Interviewer: What is the target, and where is its site?

Designer: It is the toxin HicA from Campylobacterales, possibly just one domain. An antibody Fv meets it at a hairpin of two strands and the neighboring helix. All structures and binding changes here come from a model assessing predicted interfaces, not from measurement.

Interviewer: The target sequence is: MASKDKLLKRIQNNPKAVSFADLQKLLEYNGFVLDRVKGSHHTFYKGDITFTIPYRKPVKEIYVKIALKFIQGDNQ

The starting design, numbered sequentially along each chain, is: VH: EVQLQQSGPELVKPGASVKMSCKASGYIFTFWLIHWVKQKPGQGLEWIGFIRILDGITKYNEKFKGKATLTSDKSSSTAYMELSSLTSKDSAVYYCARAYTAIGGLAYWGQGTTLTVSS VL: DVLMTQTPLSLPVSLGDQASISCRSSQSVLDKNGNNFLEWYLQKPGQSPKLLIYKASNRLSGVPDRFSGSGSGTDFTLKISRVEAEDLGVYYCFQNFNYTGTFGGGTKLEIK

Predicted structure:
């Protein structure tokens, strides 16, 4: 979808300035499910992968890059 | 690099229990499931189950419910499998494995732990 | 339970032959997103299994392009276009749909 592709490109182009809401949308578009929240920590899963992202404005770049790696690993 | 290092061979008597280990390195241990697989001598592969490391949730092949118990220790990056009420049918090589992607593809395997159950 | 039927059980070949191995599941392993939860492994004597193909047709990095996977739903095939000595061993298909795995019975690829 065009909106999925626009979101992905925006995040790839500027991983230091990603809102938590946008990262969550990207993950959900790619089949991740928010499993639980404990404090600031939001745990997502898809199949064999589970990983936790601390809420922050903006999200720390390291977590954005990890999410991109998980999303793009099968499509590159 | 992702590595799974398994504990050494075990020789045990029928009726005993055994606990073998699978030490992970080269990745974030809590981000992935660990699968376990059985192979009897000269026979095929059987999937035992998995453990979700983050929270300890397990899923078992029905054949191994009551036989296998999967656990882990996050601080040592080690997964464990305990086999109970051992018989000669439990003699096998046991592997731990991790997937390549969310969709699967067990690309990373331990070297196997040989279990011999002998009276 | 998803049953995996793998044929043939033994496949004698000459080096350079094409080889074809079939795997059939009792239930579809295709999800609603179009992903087939079907994998192919090679196991050589004394070694751990080695992943060759995931998602029915995706070669793992480093696997030669003479290996190809095809099929969807319930019927899957692994082809080796020109068998080399390093390809000999036992091949397994594996399904992992809905968090429950099942291996096929194996196919031994061996020299005639």
């Amino acid at each position: 979808m065009a909106s999925k592709d626009k979101l992905l490109k925006r995040i790839q182009n500027n991983p230091k300035a990603v809102s938590f809401a946008d990262l969550q949308k990207l993950l959900e578009y790619n089949g991740f499910v928010l499993d639980r929240v404990k404090g600031s920590h939001h745990t997502f899963y898809k199949g064999d992968i589970t990983f936790t992202i601390p809420y922050r404005k903006p999200v720390k770049e390291i977590y954005v890059k990890i999410a991109l790696k998980f999303i793009q690993g099968d499509n590159q | 690099e992702v590595q799974l290092q398994q504990s050494g061979p075990e020789l045990v008597k029928p009726g005993a229990s055994v606990k073998m280990s699978c030490k992970a390195s080269g990745y974030i241990f809590t981000f992935w499931l660990i699968h376990w697989v059985k192979q009897k001598p000269g026979q095929g592969l059987e999937w035992i189950g998995f453990i979700r490391i983050l929270d300890g949730i397990t899923k078992y092949n029905e054949k191994f419910k009551g036989k296998a118990t999967l656990t882990s220790d996050k601080s040592s990056s080690t997964a464990y499998m305990e086999l109970s009420s051992l018989t000669s049918k439990d003699s096998a090589v046991y592997y731990c494995a991790r997937a390549y992607t969310a969709i699967g593809g067990l690309a990373y395997w331990g070297q196997g732990t040989t279990l011999t159950v002998s009276s | 339970d998803v049953l995996m039927t793998q044929t043939p059980l033994s496949l004698p070949v000459s080096l350079g032959d094409q080889a074809s191995i079939s795997c059939r599941s009792s239930q579809s392993v295709l999800d609603k997103n179009g992903n087939n939860f079907l994998e192919w492994y090679l196991q050589k004597p004394g070694q751990s299994p080695k992943l060759l193909i995931y998602k029915a047709s995706n070669r793992l990095s480093g696997v030669p392009d003479r290996f190809s996977g095809s099929g969807s739903g319930t019927d899957f095939t692994l082809k080796i276009s020109r068998v080399e000595a390093e390809d000999l061993g036992v091949y397994y298909c594996f399904q992992n749909f809905n968090y429950t795995g099942t291996f096929g019975g194996g196919t031994k690829l061996e020299i005639k």

What happens with heavy Arg52Gly, heavy Leu54His and light Tyr99Thr?

Designer: Heavy Arg52 forms a salt bridge with target Asp35, lies near target Arg36 and, like Leu54, rests against target Thr50. Light Tyr99 hydrogen-bonds to the backbone of target Gly47. Predicted affinity falls sharply, and no reliable complex emerges. Shortening two long side chains may remove too much support, but no single replacement can be blamed.

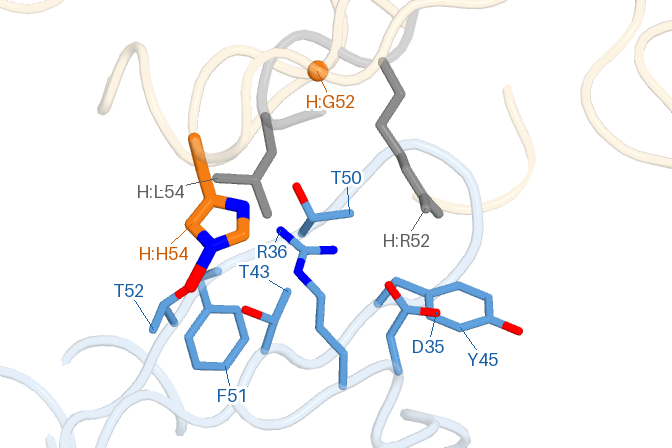
Heavy Leu54His and Arg52Gly near target Asp35, Arg36 and Thr50, with old side chains gray, new ones orange and target residues blue. Throughout, dashed lines are the polar contacts of just the one model drawn; a bond that most other predictions lack is treated as absent in the text.

Interviewer: And heavy Arg52Lys, heavy Ala102Ser and light Tyr99Phe?

Designer: Besides those Arg52 and Tyr99 contacts, this involves heavy Ala102, which nestles against target Lys46 and Ile49 and bonds backbone to backbone with Asp48. Predicted affinity holds about level, so the starting design stays. Lys52 loses the salt bridge and Phe99 the hydrogen bond, while Ser102 and two light-chain residues add bonds to target Asp74 and Gln76. Gains and losses may cancel.

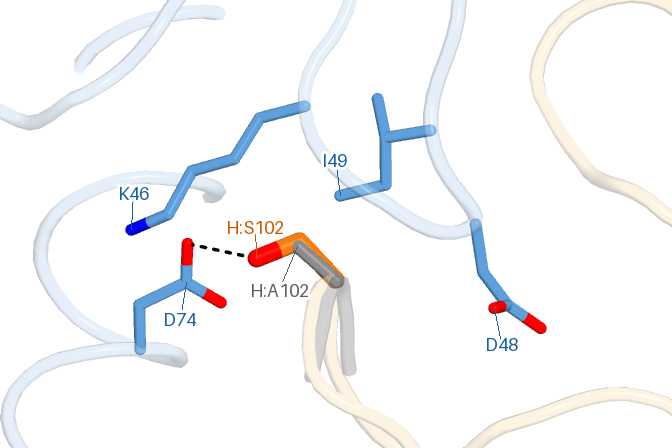
Heavy Ala102Ser with target Lys46, Asp48, Ile49 and Asp74.

Interviewer: What about heavy Ala99Pro, heavy Ile103Pro and light Lys32Arg?

Designer: Heavy Ala99 sits against target Asp48, Ile103 grazes target Lys46 and Asp74, and light Lys32 has no consistent contact. The variant is computed to be strongly unfavorable, with no dependable placement. Proline restricts the backbone, so two could distort heavy CDR3.

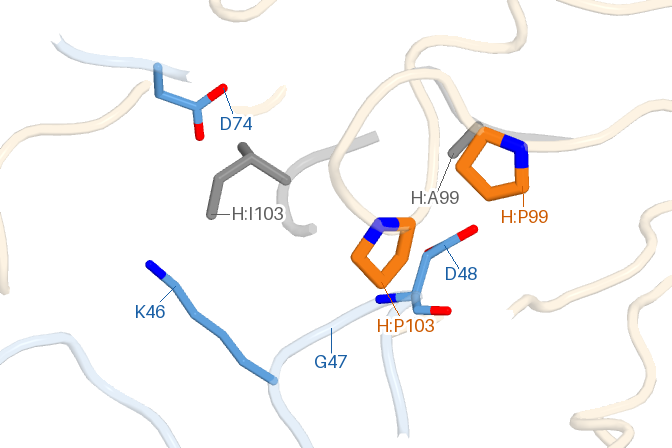
Heavy Ile103Pro and Ala99Pro, laid onto the earlier pose, near target Lys46, Asp48 and Asp74.

Interviewer: Suppose the heavy chain takes Phe31Arg, Thr101Arg and Ala102Lys.

Designer: Heavy Phe31 lies against target Phe51 and Phe70 and shares a backbone hydrogen bond with Thr50. Heavy Thr101 touches target Asp74, and Ala102 sits at the hairpin turn. Predicted affinity falls steeply, leaving the binding geometry uncertain. Three long, positive side chains probably suit these snug, partly hydrophobic spots poorly.

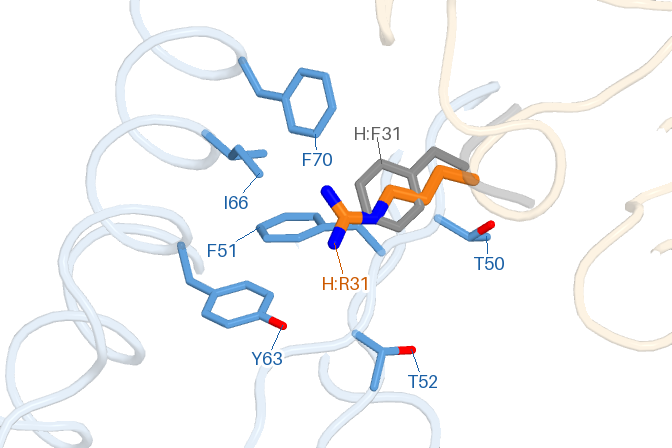
Heavy Phe31Arg, laid onto the earlier pose, near target Phe51, Ile66 and Phe70.

Interviewer: How does heavy Phe31Tyr fare?

Designer: The old ring, again, meets target Phe51 and Phe70. This replacement is computed to be favorable and gives the best design so far. Tyrosine keeps the same packing and backbone bond. Its hydroxyl may suit a partly exposed edge, but no new contact explains the gain.

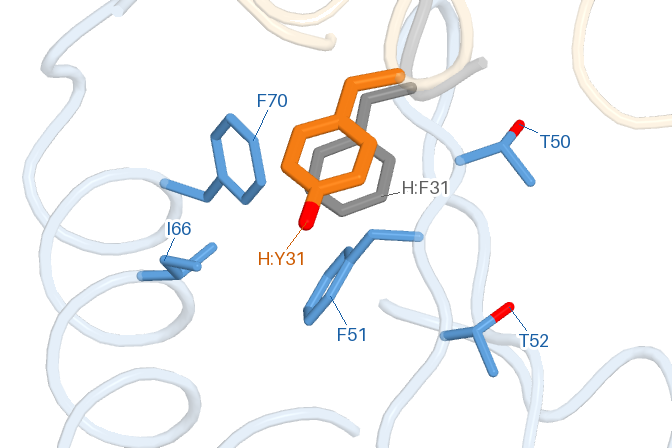
Heavy Phe31Tyr with target Thr50, Phe51, Ile66 and Phe70.

Interviewer: On that design, what do heavy Arg52Lys, Arg98Leu and Ile103Leu do?

Designer: Heavy Arg52 contacts target Asp35 and Thr50, Arg98 brushes target Asn75 and Gln76, and Ile103 skims target Lys46. There is a large fall in predicted affinity, and the model cannot place the binder with confidence. Lys52 appears earlier without a net loss, so I suspect the CDR3 replacements, perhaps through loop shape.

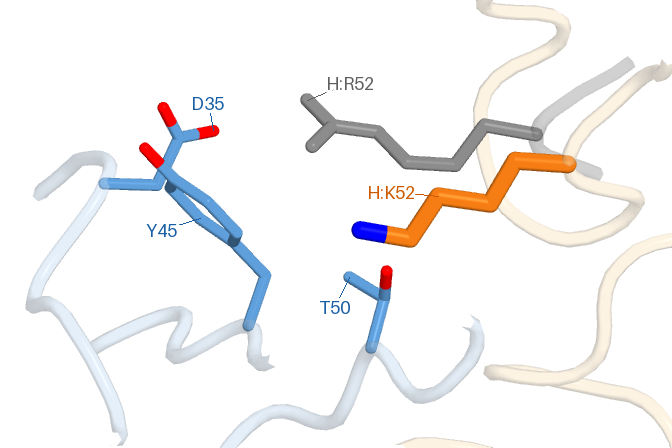
Heavy Arg52Lys, laid onto the earlier pose, near target Asp35, Tyr45 and Thr50.

Interviewer: And heavy Arg52Lys with heavy Arg98His and Tyr108Leu?

Designer: The arginines make the contacts just described, and heavy Tyr108 only grazes target Asn75. The combination is computed to be very unfavorable, without a trustworthy complex. Heavy positions 98 and 108 flank CDR3 and may brace it, though neither is changed alone.

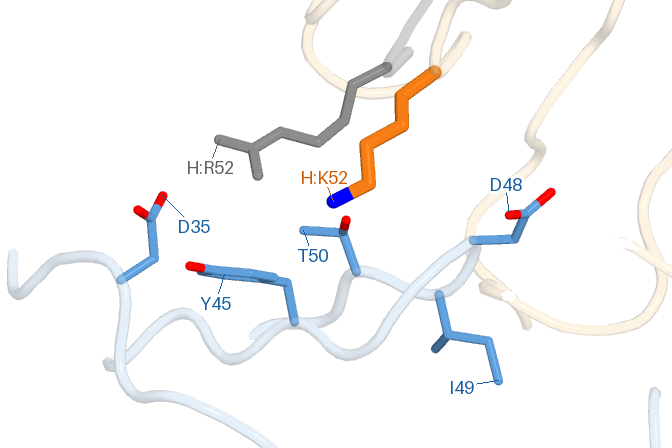
Heavy Arg52Lys, laid onto the earlier pose, with target Asp35, Asp48 and Thr50.

Interviewer: What of heavy Tyr100Ala?

Designer: Heavy Tyr100 hydrogen-bonds through its backbone to target Asn75. Predicted affinity rises, and the replacement is carried forward. Ala100 has no lasting target contact, so the contacts do not account for this. Removing a bulky ring might let the loop settle.

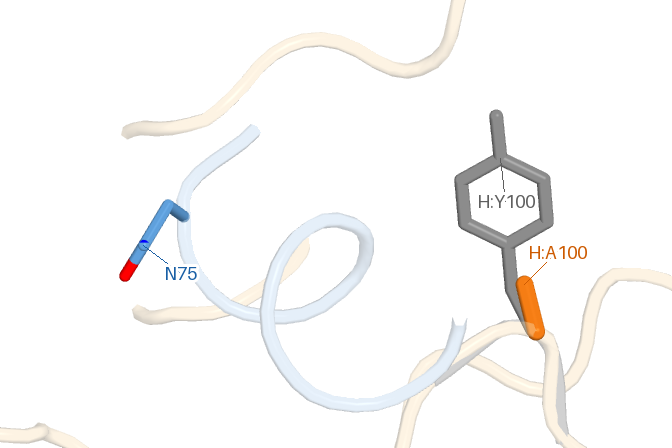
Heavy Tyr100Ala beside target Asn75.

Interviewer: How about heavy Leu54Asp, light Tyr54Ser and light Tyr99Arg?

Designer: Heavy Leu54 rests on target Thr50, while light Tyr54, in the framework, and light Tyr99 bond to the backbones of target Gln76 and Gly47, respectively. The set is computed to be favorable, and all three join the best design so far. Heavy Asp54 still touches Thr50 and adds a salt bridge with target Arg36. Light Arg99 stays against Gly47 and pairs with target Asp48, while Ser54 loses contact. Heavy Arg52 leaves Thr50 and the like-charged Arg36. Better charge matching is the likely reason, though the credit cannot be divided.

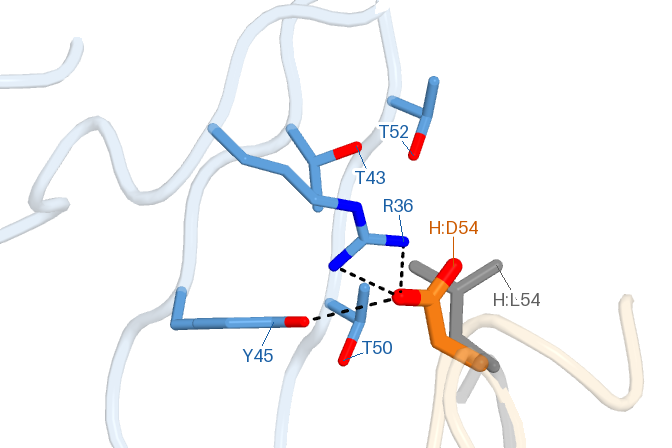
Heavy Leu54Asp with target Arg36, Thr50 and Thr52.

Interviewer: What follows from heavy Ile28Thr, heavy Asp54Leu and light Arg99Tyr?

Designer: Heavy Ile28 has no regular contact, and the other two form those salt bridges. Predicted affinity falls, so the variant is dropped. Thr28 is no more engaged. Leu54 and Tyr99 regain their earlier contacts, but both bridges go and heavy Arg52 again nears target Arg36. That supports the charge explanation without separating the replacements.

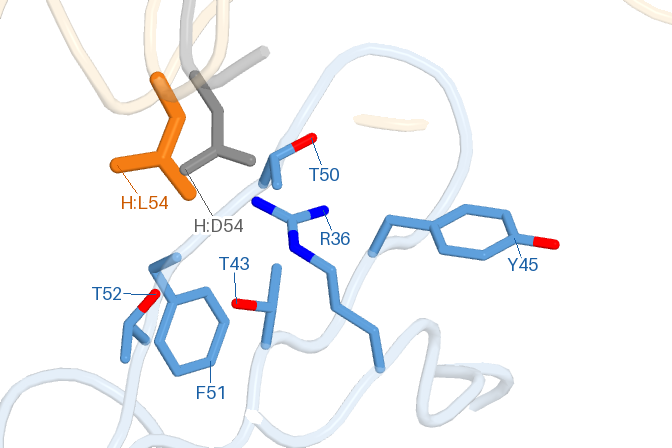
Heavy Asp54Leu near target Arg36, Thr50 and Phe51.

Interviewer: And heavy Tyr31Gln, heavy Arg52Gln and light Asn58Ser?

Designer: Heavy Tyr31 now covers target Phe51, Ile66 and Phe70, and Arg52 lightly touches target Tyr45 and Thr50. Light Asn58 bonds to the backbone of target Gln76. The result is computed to be strongly unfavorable. Gln31 keeps the backbone bond but packs only against Phe70, Gln52 leans on Thr50, and Ser58 lets go. Poorer coverage of the hydrophobic patch plausibly contributes.

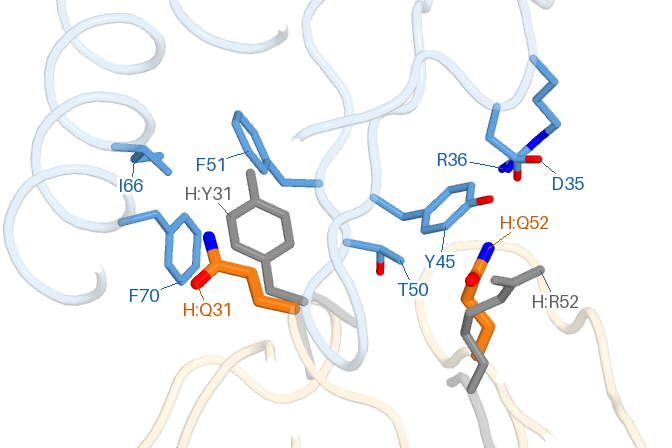
Heavy Tyr31Gln and Arg52Gln near target Thr50, Phe51, Ile66 and Phe70.

Interviewer: What does heavy Ala102Gly do?

Designer: Heavy Ala102 fits against target Lys46 and Ile49, with backbone bonds to Asp48 and now Asp74. Predicted affinity falls a long way. Glycine merely brushes target Phe70 and Gly73. Heavy Thr101 takes up bonds to Asp74, but light Lys55 and Asn58 lose theirs to target Asp74 and Gln76. The methyl group probably seats the loop, and glycine's flexibility may loosen it further.

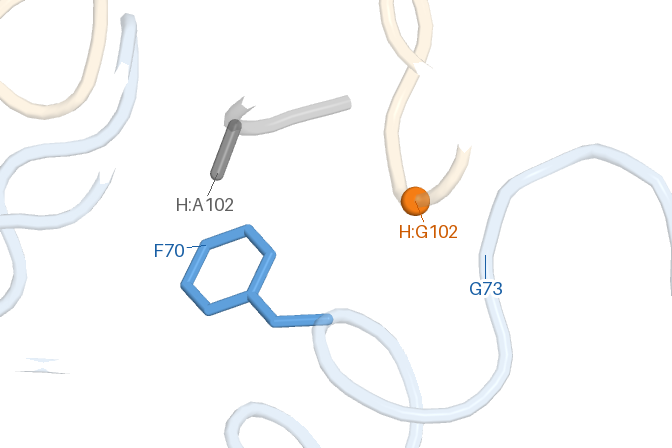
Heavy Ala102Gly near target Phe70 and Gly73, with the old binder laid onto the new pose.

Interviewer: And heavy Arg52Leu?

Designer: Heavy Arg52 has only glancing contact with target Tyr45 and Thr50. The replacement is computed to be highly unfavorable, and no convincing complex forms. Such faint contacts do not explain this. A long, positive side chain may support the surrounding loops, which would also fit lysine being tolerated in one variant.

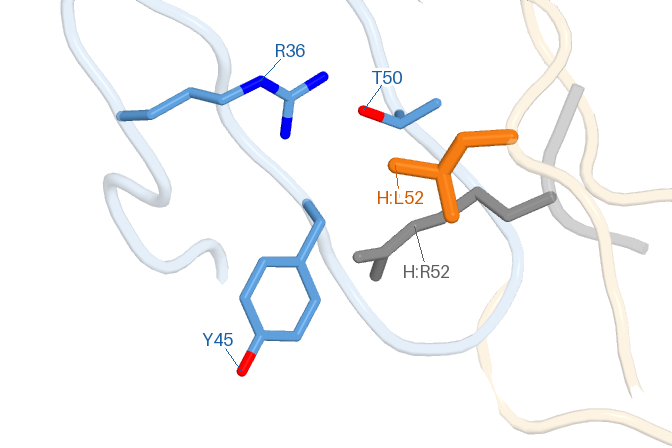
Heavy Arg52Leu near target Arg36, Tyr45 and Thr50.

Interviewer: What about heavy Ala102Tyr?

Designer: The alanine, as before, links the target's hairpin turn and Asp74. Predicted affinity falls sharply. Tyrosine keeps the Lys46, Ile49 and Asp48 contacts, but the Asp74 bond goes, as do those from light Lys55 and Asn58. The ring seems too large and may push the end of the target's helix away.

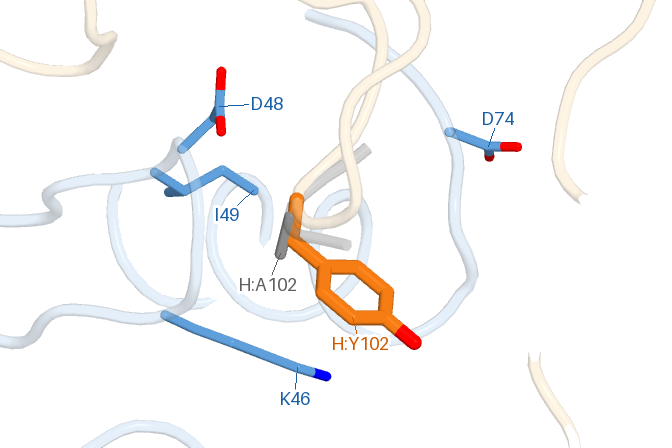
Heavy Ala102Tyr with target Lys46, Asp48, Ile49 and Asp74.

Interviewer: And heavy Asp54Leu, heavy Thr101Asp and light Arg99Trp?

Designer: Heavy Asp54 and light Arg99 bridge to target Arg36 and Asp48, while heavy Thr101 skims target Asp48, Ile49, Gly73 and Asp74. This is computed to be very unfavorable. Leu54 packs against target Thr50 and Phe51, and Trp99 against Tyr45 and Gly47, yet both bridges vanish, along with bonds to Asp74 and Gln76. Extra packing apparently cannot compensate, and the target's aspartates may repel Asp101.

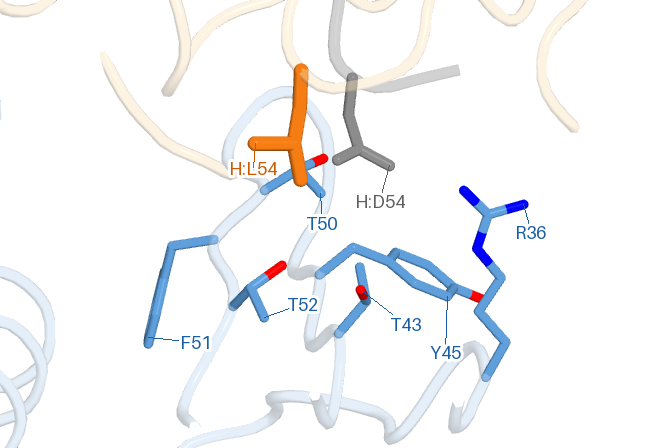
Heavy Asp54Leu with target Arg36, Tyr45, Thr50 and Phe51.

Interviewer: Which design comes out best overall?

Designer: The one with heavy Phe31Tyr, Leu54Asp and Tyr100Ala, plus light Tyr54Ser and Tyr99Arg. Its predicted affinity is far above the starting design's, and its interface is modelled with confidence.

Its sequence is: VH: EVQLQQSGPELVKPGASVKMSCKASGYIFTYWLIHWVKQKPGQGLEWIGFIRIDDGITKYNEKFKGKATLTSDKSSSTAYMELSSLTSKDSAVYYCARAATAIGGLAYWGQGTTLTVSS VL: DVLMTQTPLSLPVSLGDQASISCRSSQSVLDKNGNNFLEWYLQKPGQSPKLLISKASNRLSGVPDRFSGSGSGTDFTLKISRVEAEDLGVYYCFQNFNRTGTFGGGTKLEIK

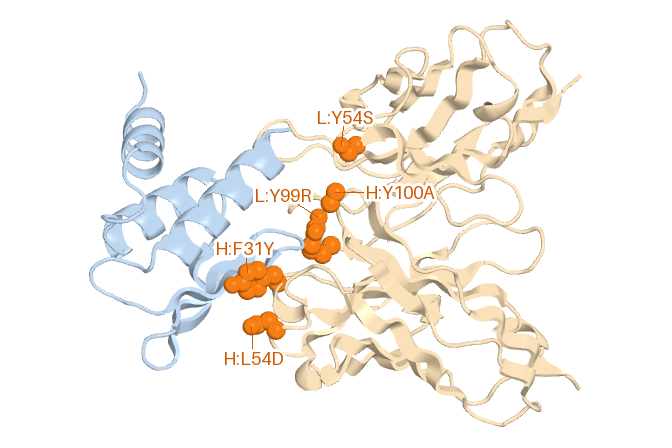
The final complex, with the target pale blue, the binder pale orange and side chains that differ from the start as orange spheres.

Interviewer: What does this target want from a binder?

Designer: The predictions favor an aromatic ring at heavy 31, preferably tyrosine, over target Phe51, Ile66 and Phe70. Target Asp48 is the hub, held by heavy Trp32, Leu33, His35, Ala99 and Ala102. Heavy 102 needs a small side chain, alanine or perhaps serine, and alanine beats tyrosine at heavy 100. Complementary charges are favored as a set: heavy Asp54 and Asp55 facing target Arg36, and light Arg99 facing Asp48. Light Lys55 and Asn58 hold the backbone at target Asp74 and Gln76.

The predictions argue against glycine or bulk at heavy 102 and leucine in place of heavy Arg52. Less certainly, because these changes come in groups, they disfavor prolines in heavy CDR3, replacing heavy Arg98, and trading the salt bridges for hydrophobic packing.